The target is the bacterial Immunity protein 51.

Target sequence: MDYKNINKRIAPFTLLVFDEDPQKVRGSLIYYPDGEYRQEVFDTREDEGVEGNGYDWASLALVFLEEKMPELSDAIDFDPEGSMFCAYSSNVDALARFALGLKEFCDDIDTMKDLFSRAELD

Starting antibody Fv, numbered sequentially along each chain: VH: QVQLVQSGAEVKKPGASVKVSCKASGYTFTYVAINWMRQAPGQGLEWMGWIETVNGGATYADKFQGRVTFTLDTSISTAYMELSRLRSDDTAVYYCARTSKIWPEFRSALDIWGQGTLVTVSS VL: DVVMTQSPLSLPVTLGQPASISCRSSQSLKRKGIKLKLHWYLQKPGQSPQLLIYLASNRASGVPDRFSGSGSGTDFTLKISRVEAEDVGVYYCMQKLHEPYTFGQGTKLEIK

Backbone model:
């Protein structure tokens, strides 16, 4: 899979591949929320303390994973911080497919709002 | 090879400020966040806050808000912690440590620590 | 603030025997879809802390398999199956889910 070409298709997300050790190839999918990109989705639950931070993006990405790409659930882990959304995997091809799916999902704001309405915010 | 090297020990009077440096080597500086901890003599570890090396955004534990400032000089892969209005109970060893933000290993953990910097505050 | 309570605070152990250290969080560290942000550090005498266990149960690079971590929610355990002389030091648990991030008080392991 051509990860450099994938990165052109998934902005504002960035896929990083760490392949210096061929026995431990790994990937990270990252995004630093800017308060603008798809912020209107998170604003639908502002009264619940949702700010659109890295944890909120992880909650959204989790419901997307569970409902739209459940076959990847065992491969994808989330490790956000308040300032950064992060998903990671030792299966880089799975992470790349997740990234492409997530980006396509984020191109449809109405679908994003619907899925986010079901996100658990614990 | 991967390491954080801190500046040397300091002796300060109450009311002064101290600035501790933490120089990174052996990895991409912008892939992590730098956390600051302290350990008073005979006591446990206390988290003071962290700074994101990609954008310089800092978070401070409430206890230190208003007295501590974290800064970066990315051209030399160095983070700084400045603590002002020092009191005798600020006497401690101060540590920097990295948290992987982008690297997949050791997620959220403090995987590499500096050697520590003793700051003694005495009148 | 989340309080991390370790037990015991002092742990004298005979060389070659097992050891177990408990760490309890005042709030749950379980959040859906996020790994347990509970880590263990060892501070050997005169040294900086070093990472021992991350995300509750994963050994850091170079950590012997006699160390294991377990737990979820509020209750976590570090076990050493056979204590060696090099294991002497103070063990800290740390939570990194709820700001401010907090450490346990430490457990001092000594050979008796």
């Amino acid at each position: 899979m051509d990860y450099k070409n994938i990165n052109k298709r998934i902005a504002p997300f960035t896929l990083l591949v760490f392949d210096e050790d061929p026995q431990k190839v790994r990937g990270s999918l990252i995004y630093y929320p800017d308060g603008e990109y798809r912020q209107e989705v998170f604003d639908t639950r502002e009264d619940e303390g949702v700010e659109g931070n890295g944890y909120d993006w992880a909650s959204l990405a989790l419901v997307f994973l569970e409902e739209k790409m459940p076959e990847l659930s065992d491969a994808i882990d989330f490790d956000p911080e308040g300032s950064m959304f992060c998903a990671y995997s030792s299966n880089v091809d799975a992470l790349a497919r997740f990234a492409l799916g997530l980006k396509e999902f984020c191109d449809d704001i109405d679908t994003m709002k619907d899925l986010f309405s079901r996100a658990e915010l614990d | 090879q991967v390491q954080l090297v801190q500046s040397g020990a300091e002796v300060k009077k109450p009311g002064a400020s101290v600035k501790v440096s933490c120089k990174a080597s052996g990895y991409t500086f912008t892939y992590v966040a730098i956390n600051w901890m302290r350990q008073a003599p005979g006591q446990g570890l206390e988290w003071m806050g962290w700074i994101e090396t990609v954008n310089g955004g800092a978070t401070y534990a409430d206890k230190f808000q208003g007295r501590v400032t974290f800064t970066l000089d990315t051209s030399i892969s160095t983070a700084y912690m400045e603590l002002s209005r020092l009191r005798s109970d600020d006497t401690a060893v101060y540590y920097c440590a990295r948290t992987s933000k982008i690297w997949p290993e050791f997620r959220s953990a403090l995987d590499i620590w500096g050697q520590g910097t003793l700051v003694t505050v005495s009148s | 603030d989340v309080v991390m309570t370790q037990s015991p605070l002092s742990l004298p152990v005979t060389l070659g025997q097992p050891a177990s250290i408990s760490c309890r969080s005042s709030q749950s560290l379980k959040r859906k879809g996020i790994k347990l942000k509970l880590h263990w550090y060892l501070q050997k005498p005169g040294q900086s802390p070093q990472l021992l266990i991350y995300l509750a149960s994963n050994r850091a690079s170079g950590v012997p398999d006699r160390f294991s971590g377990s737990g979820s929610g509020t209750d976590f355990t570090l076990k050493i199956s056979r204590v060696e002389a090099e294991d002497v030091g103070v063990y800290y648990c740390m939570q990194k889910l709820h700001e401010p991030y907090t450490f346990g008080q430490g457990t001092k392991l000594e050979i008796k």

All structures and binding outcomes here are predicted by computation rather than measured in a laboratory.

Q: How does a mutant with heavy-chain Pro104Ile and Arg107Phe in CDR-H3, plus light-chain Arg31Lys in CDR-L1, compare with the start?

A: It ranks lower. Ile104 keeps proline's contact with target Arg26 but exchanges Phe18 for Tyr88. Phe107 leaves target Tyr88 and stays against Asp79, while Lys31 forms a salt bridge with target Asp122 but gives up Tyr55. An uncharged ring beside an aspartate may be a poor replacement for arginine, though no substitution is tested alone.

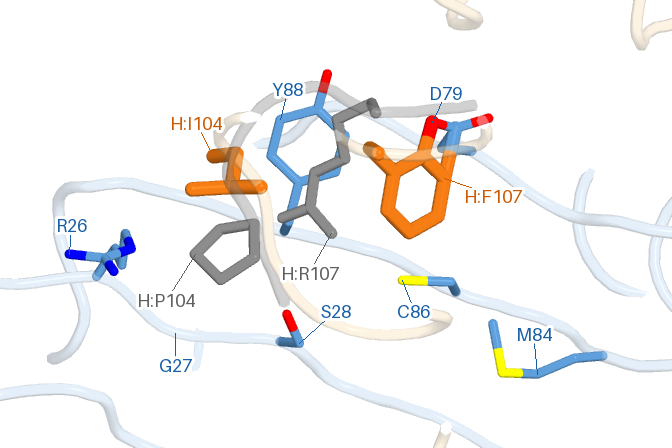
Heavy-chain Arg107Phe and Pro104Ile near target Arg26, Asp79 and Tyr88, with old side chains gray, new ones orange and target residues blue. Dashes in these pictures mark polar contacts in a single prediction; the text follows the consensus of the predictions, so the two can differ.

Q: What does heavy-chain Lys101Ser, in CDR-H3, do?

A: Predicted affinity is about the same, and the starting design stays. Lysine rests against target Glu81 and Met84 and hydrogen-bonds to Ser83, whereas serine makes no lasting contact. Heavy-chain Trp50 now meets target Ser83, but other CDR-H3 contacts fade, so the contacts do not readily explain this tolerance.

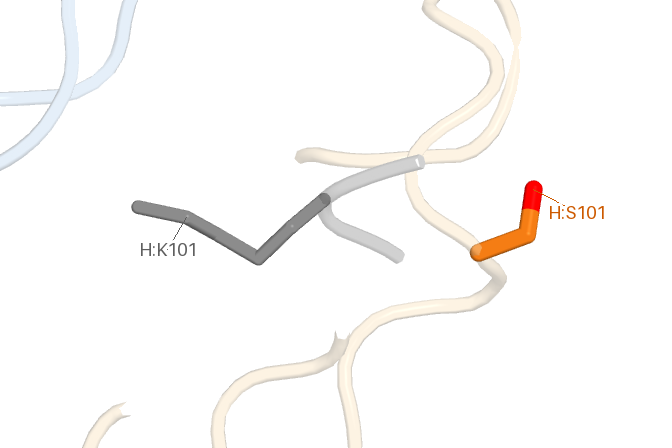
Heavy-chain Lys101Ser, with the old binder laid onto the new pose and no target residue close enough to draw.

Q: What about heavy-chain Val54Ile in CDR-H2, with light-chain Lys37Tyr in CDR-L1 and Tyr101Val in CDR-L3?

A: The calculation disfavors this mutant. Lys37 forms a salt bridge with target Asp79 and hydrogen-bonds to Tyr55 and the Pro80 backbone. Tyrosine reaches only Asp79 and offers it no positive charge. Light-chain Lys32 also loses its salt bridges. Ile54 keeps valine's contact with target Tyr32, and Tyr101 only grazes the target to begin with, so position 37 is the likeliest cause.

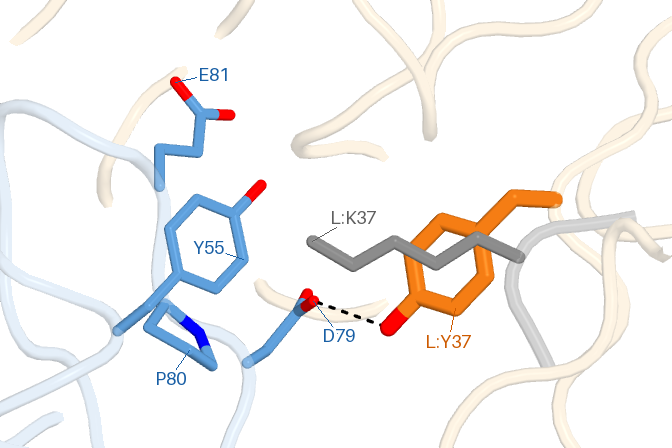
Light-chain Lys37Tyr beside target Tyr55, Asp79 and Pro80.

Q: How does light-chain Lys37Thr fare on its own?

A: It scores below the starting design. The short, neutral threonine hardly reaches target Asp79 and reproduces none of lysine's polar bonds, and light-chain Ile34 comes away from target Tyr55. This suggests that the site needs both length and positive charge.

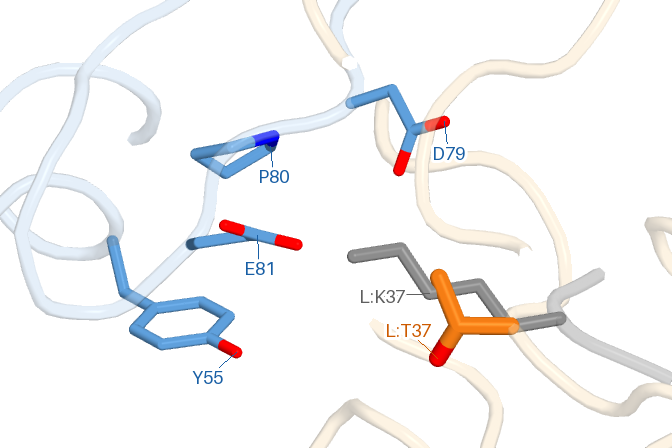
Light-chain Lys37Thr with target Tyr55, Asp79, Pro80 and Glu81.

Q: What happens with heavy-chain Glu105Arg and Arg107Val together with light-chain Arg31Asn?

A: The mutant ranks far lower. It yields no reliable model of the complex, so its contacts are unknown. In the starting design, Glu105 pairs with target Arg26, which an arginine could repel. The other substitutions remove positive charges near target Asp79 and Asp122. Any of these changes could contribute.

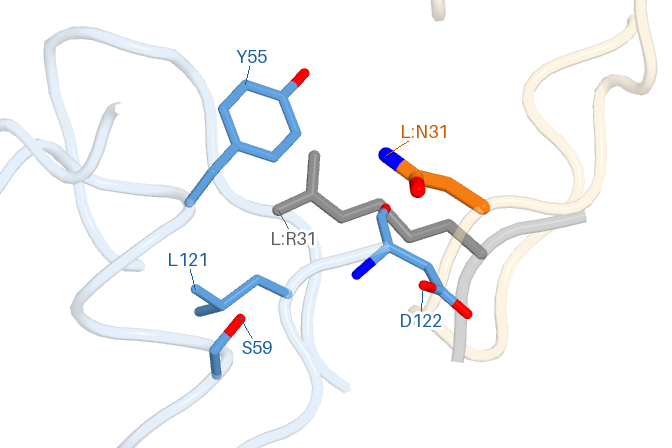
Light-chain Arg31Asn, laid onto the earlier design's pose, near target Tyr55 and Asp122.

Q: What comes of heavy-chain Glu52Gln in CDR-H2, combined with Trp103Ile and Pro104Ser in CDR-H3?

A: Predicted affinity is higher, and all three are carried forward in the best design so far. Gln52 hydrogen-bonds to target Glu81 in place of Ser83. Ile103 keeps tryptophan's contact with target Phe18 and adds a backbone hydrogen bond to Arg26, while Ser104 gives up most of proline's packing. Heavy-chain Lys101 gains a salt bridge to target Asp79, although light-chain Lys96 loses one to Glu81. Removing proline may free the loop to make its new backbone bond, but this mutant cannot separate the effects.

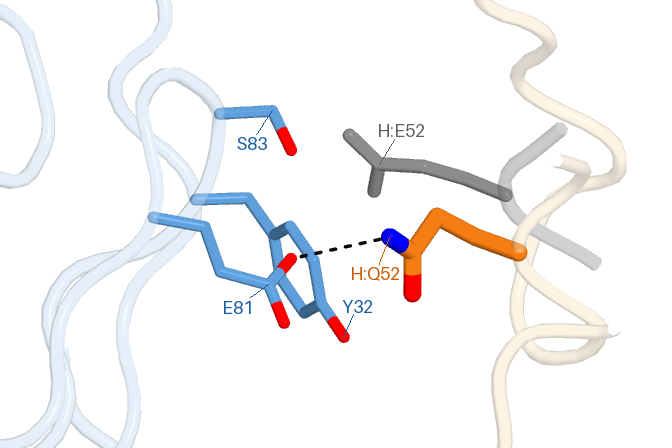
Heavy-chain Glu52Gln among target Tyr32, Glu81 and Ser83.

Q: How does light-chain Arg31Trp affect this design?

A: The mutant is expected to be a weaker binder. Arginine lies against target Tyr55. Tryptophan keeps that contact, adds Ala58, Phe78 and Pro80, and hydrogen-bonds to Asp122. Meanwhile, heavy-chain Gln52 loses its bond to target Glu81. The extra packing may not repay the lost charge and the adjustments elsewhere.

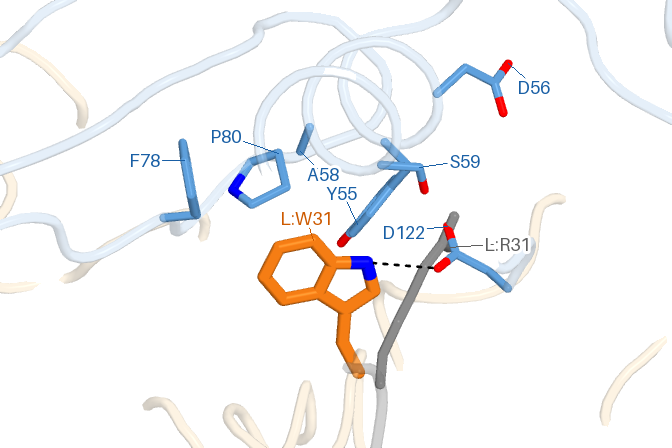
Light-chain Arg31Trp with target Tyr55, Phe78, Pro80 and Asp122.

Q: What is the effect of light-chain Lys32Arg, next along CDR-L1?

A: The mutant scores about level with the best design so far, so lysine stays. Both side chains lie against target Leu62 and form salt bridges with Glu66 and Glu120. Either long, positive residue appears to suit this acidic patch.

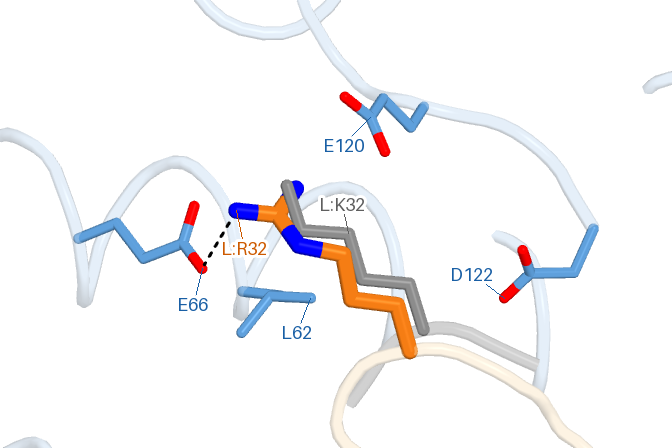
Light-chain Lys32Arg beside target Leu62, Glu66 and Glu120.

Q: Where does light-chain Arg31Tyr rank?

A: It ranks far lower than the best design so far. Tyrosine extends from arginine's partner, target Tyr55, onto Phe78, Pro80 and Asp122. However, light-chain Lys32 loses its salt bridge to target Glu66, and heavy-chain Gln52 and Ile102 lose hydrogen bonds to target Glu81 and Ser28. As with tryptophan, a ring here seems to gain local packing at the expense of polar bonds elsewhere.

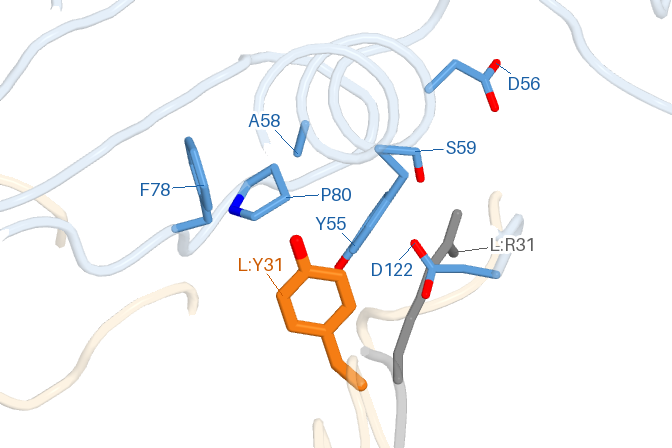
Light-chain Arg31Tyr among target Tyr55, Phe78, Pro80 and Asp122.

Q: How do heavy-chain Gly57Lys and Ile102Val fare alongside light-chain Lys37Arg?

A: The calculation favors this mutant, which becomes the best design so far. Lys57, in CDR-H2, just brushes target Ser83, where glycine has no steady contact. Val102, in CDR-H3, lets go of target Phe18 but retains Ile30, Met84 and the backbone hydrogen bond to Ser28. Arg37 preserves lysine's bonds to target Tyr55, Asp79 and Pro80, as a long, positive side chain can. The contacts do not show why the combination helps or which substitution is responsible.

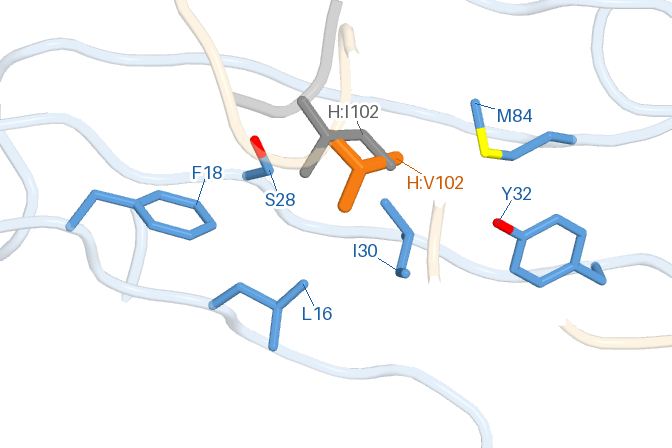
Heavy-chain Ile102Val with target Phe18, Ser28, Ile30 and Met84.

Q: What does heavy-chain Ser104Leu do?

A: Predicted affinity is far lower. Serine only skims target Arg26, and leucine finds no stable partner. The antibody shifts on the target, and heavy-chain Val102 loses target Ile30 and its backbone bond to Ser28. The bulkier side chain probably cannot fit the loop's existing position.

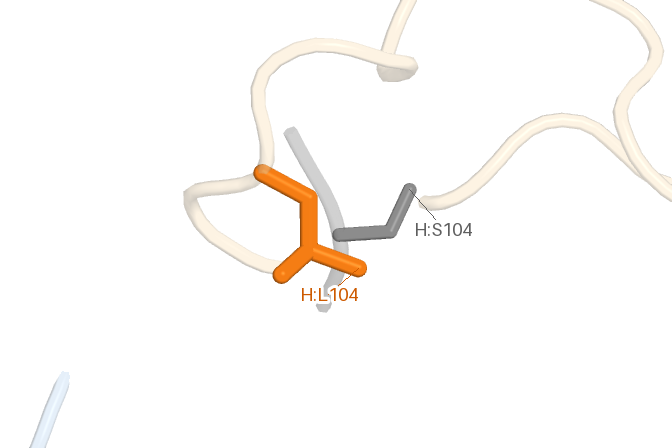
Heavy-chain Ser104Leu, with the old binder laid onto the new pose and no target residue near enough to show.

Q: And heavy-chain Arg107Tyr?

A: This mutant scores below the best design so far. In that design, arginine forms salt bridges with target Asp77 and Asp79 and leans on Tyr88. Tyrosine still touches these residues and hydrogen-bonds to Asp77, but it is neutral. Charge therefore seems to matter beside the paired aspartates.

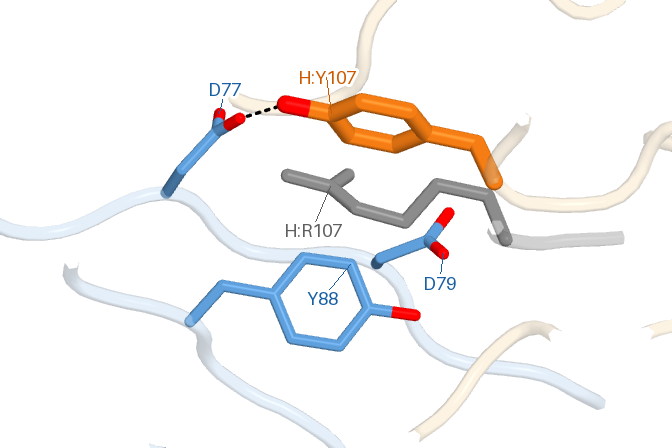
Heavy-chain Arg107Tyr next to target Asp77, Asp79 and Tyr88.

Q: What results from heavy-chain Val102Ile and Ile103Leu with light-chain Arg31Tyr?

A: The mutant is expected to be a far weaker binder. Both heavy-chain positions keep their hydrophobic contacts, but their backbone hydrogen bonds to target Ser28 and Arg26 disappear. Tyr31 touches target Asp122 without arginine's salt bridge and loses Tyr55. Arg31Tyr alone is strongly disfavored in the earlier design, so the heavy-chain substitutions need not account for the drop.

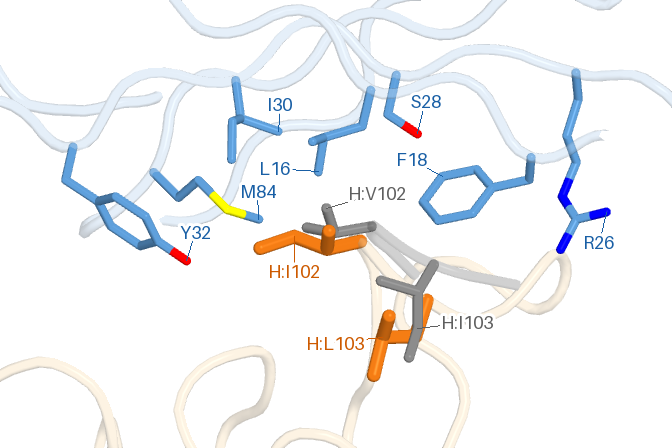
Heavy-chain Val102Ile and Ile103Leu near target Phe18, Arg26, Ser28 and Ile30.

Q: How does heavy-chain Ser104Pro, which restores the starting residue, compare?

A: It ranks far lower. Proline touches more of the target than serine does, reaching Phe18, Arg26 and Tyr88. Yet heavy-chain Ile103 loses its backbone bond to target Arg26, and Val102 leaves target Met84. That bond is also absent from the proline-containing start, which supports the idea that the rigid ring holds the loop in a less suitable shape.

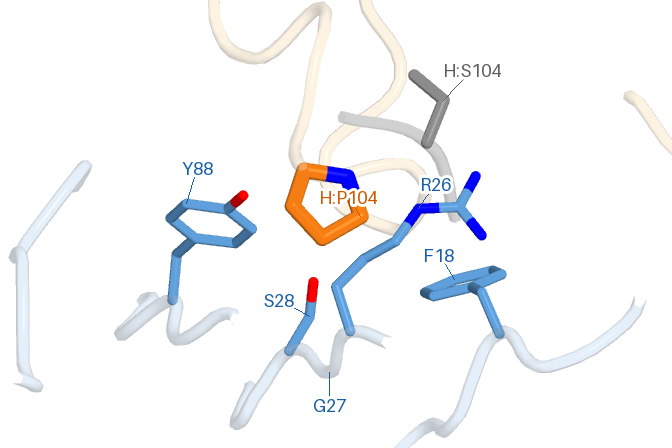
Heavy-chain Ser104Pro near target Phe18, Arg26 and Tyr88, with the old binder laid onto the new pose.

Q: What happens with light-chain Arg37Gly?

A: The calculation strongly disfavors it. With no side chain, glycine loses the salt bridge to target Asp79 and the hydrogen bonds to Tyr55 and the Pro80 backbone. Light-chain Ile34 also leaves target Tyr55, as it does in the threonine mutant. Position 37 appears to anchor this part of CDR-L1.

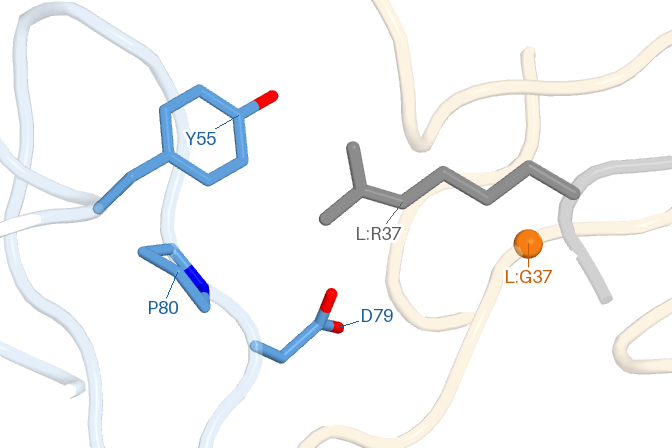
Light-chain Arg37Gly beside target Tyr55, Asp79 and Pro80.

Q: How does heavy-chain Gln52Asp fare?

A: It scores above the best design so far and is kept. In that design, glutamine only grazes target Glu81 and Ser83. The shorter aspartate hydrogen-bonds to target Tyr32 and Ser83 and sits against the tyrosine. Heavy-chain Lys101 trades its bonds to target Asp79 for one to Tyr32, and light-chain Gly33 gains a backbone bond to target Phe78. These gains apparently outweigh placing a negative charge near Glu81 and losing the bond between heavy-chain Val102 and target Ser28.

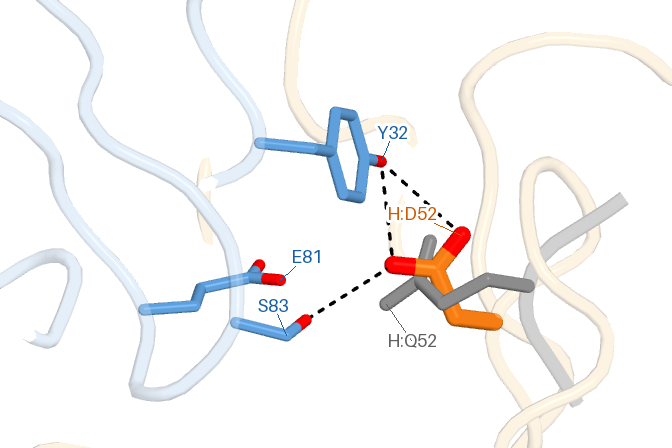
Heavy-chain Gln52Asp with target Tyr32, Glu81 and Ser83.

This mutant is the best design overall, with a confidently modelled interface and far higher predicted affinity than the start. It carries heavy-chain Glu52Asp, Gly57Lys, Ile102Val, Trp103Ile and Pro104Ser, plus light-chain Lys37Arg.

Final sequence: VH: QVQLVQSGAEVKKPGASVKVSCKASGYTFTYVAINWMRQAPGQGLEWMGWIDTVNGKATYADKFQGRVTFTLDTSISTAYMELSRLRSDDTAVYYCARTSKVISEFRSALDIWGQGTLVTVSS VL: DVVMTQSPLSLPVTLGQPASISCRSSQSLKRKGIKLRLHWYLQKPGQSPQLLIYLASNRASGVPDRFSGSGSGTDFTLKISRVEAEDVGVYYCMQKLHEPYTFGQGTKLEIK

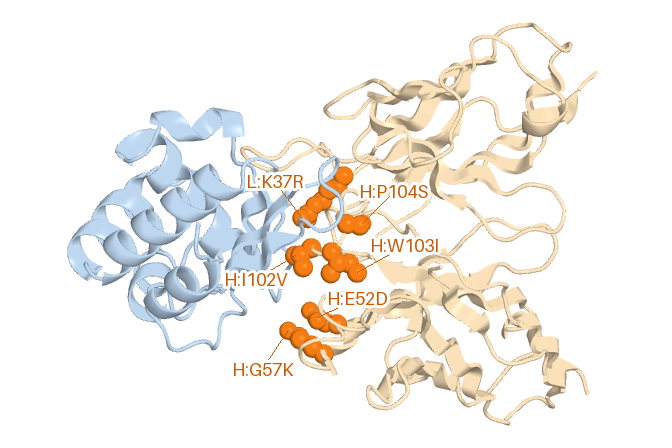
The final complex, with the target pale blue, the binder pale orange and side chains that differ from the start as orange spheres.

Against this target, the predictions favor long, positive side chains facing its acidic residues. These are arginine or lysine at light-chain 37 for target Asp79, either one at light-chain 32 for target Glu66 and Glu120, arginine at light-chain 31 beside target Tyr55 and Asp122, and arginine at heavy-chain 107 for target Asp77 and Asp79.

On the target's strands, the favored designs place valine and isoleucine at heavy-chain 102 and 103 against target Met84 and Phe18, although neither is tested alone. A small serine follows at 104, which seems to permit the backbone bond to target Arg26. Aspartate is favored over glutamine at heavy-chain 52, where it bonds to target Tyr32 and Ser83.

The predictions argue against neutral replacements at light-chain 37 and heavy-chain 107, aromatic rings at light-chain 31, and leucine or proline at heavy-chain 104. They generally favor matched charges and well-placed hydrogen bonds over extra packing.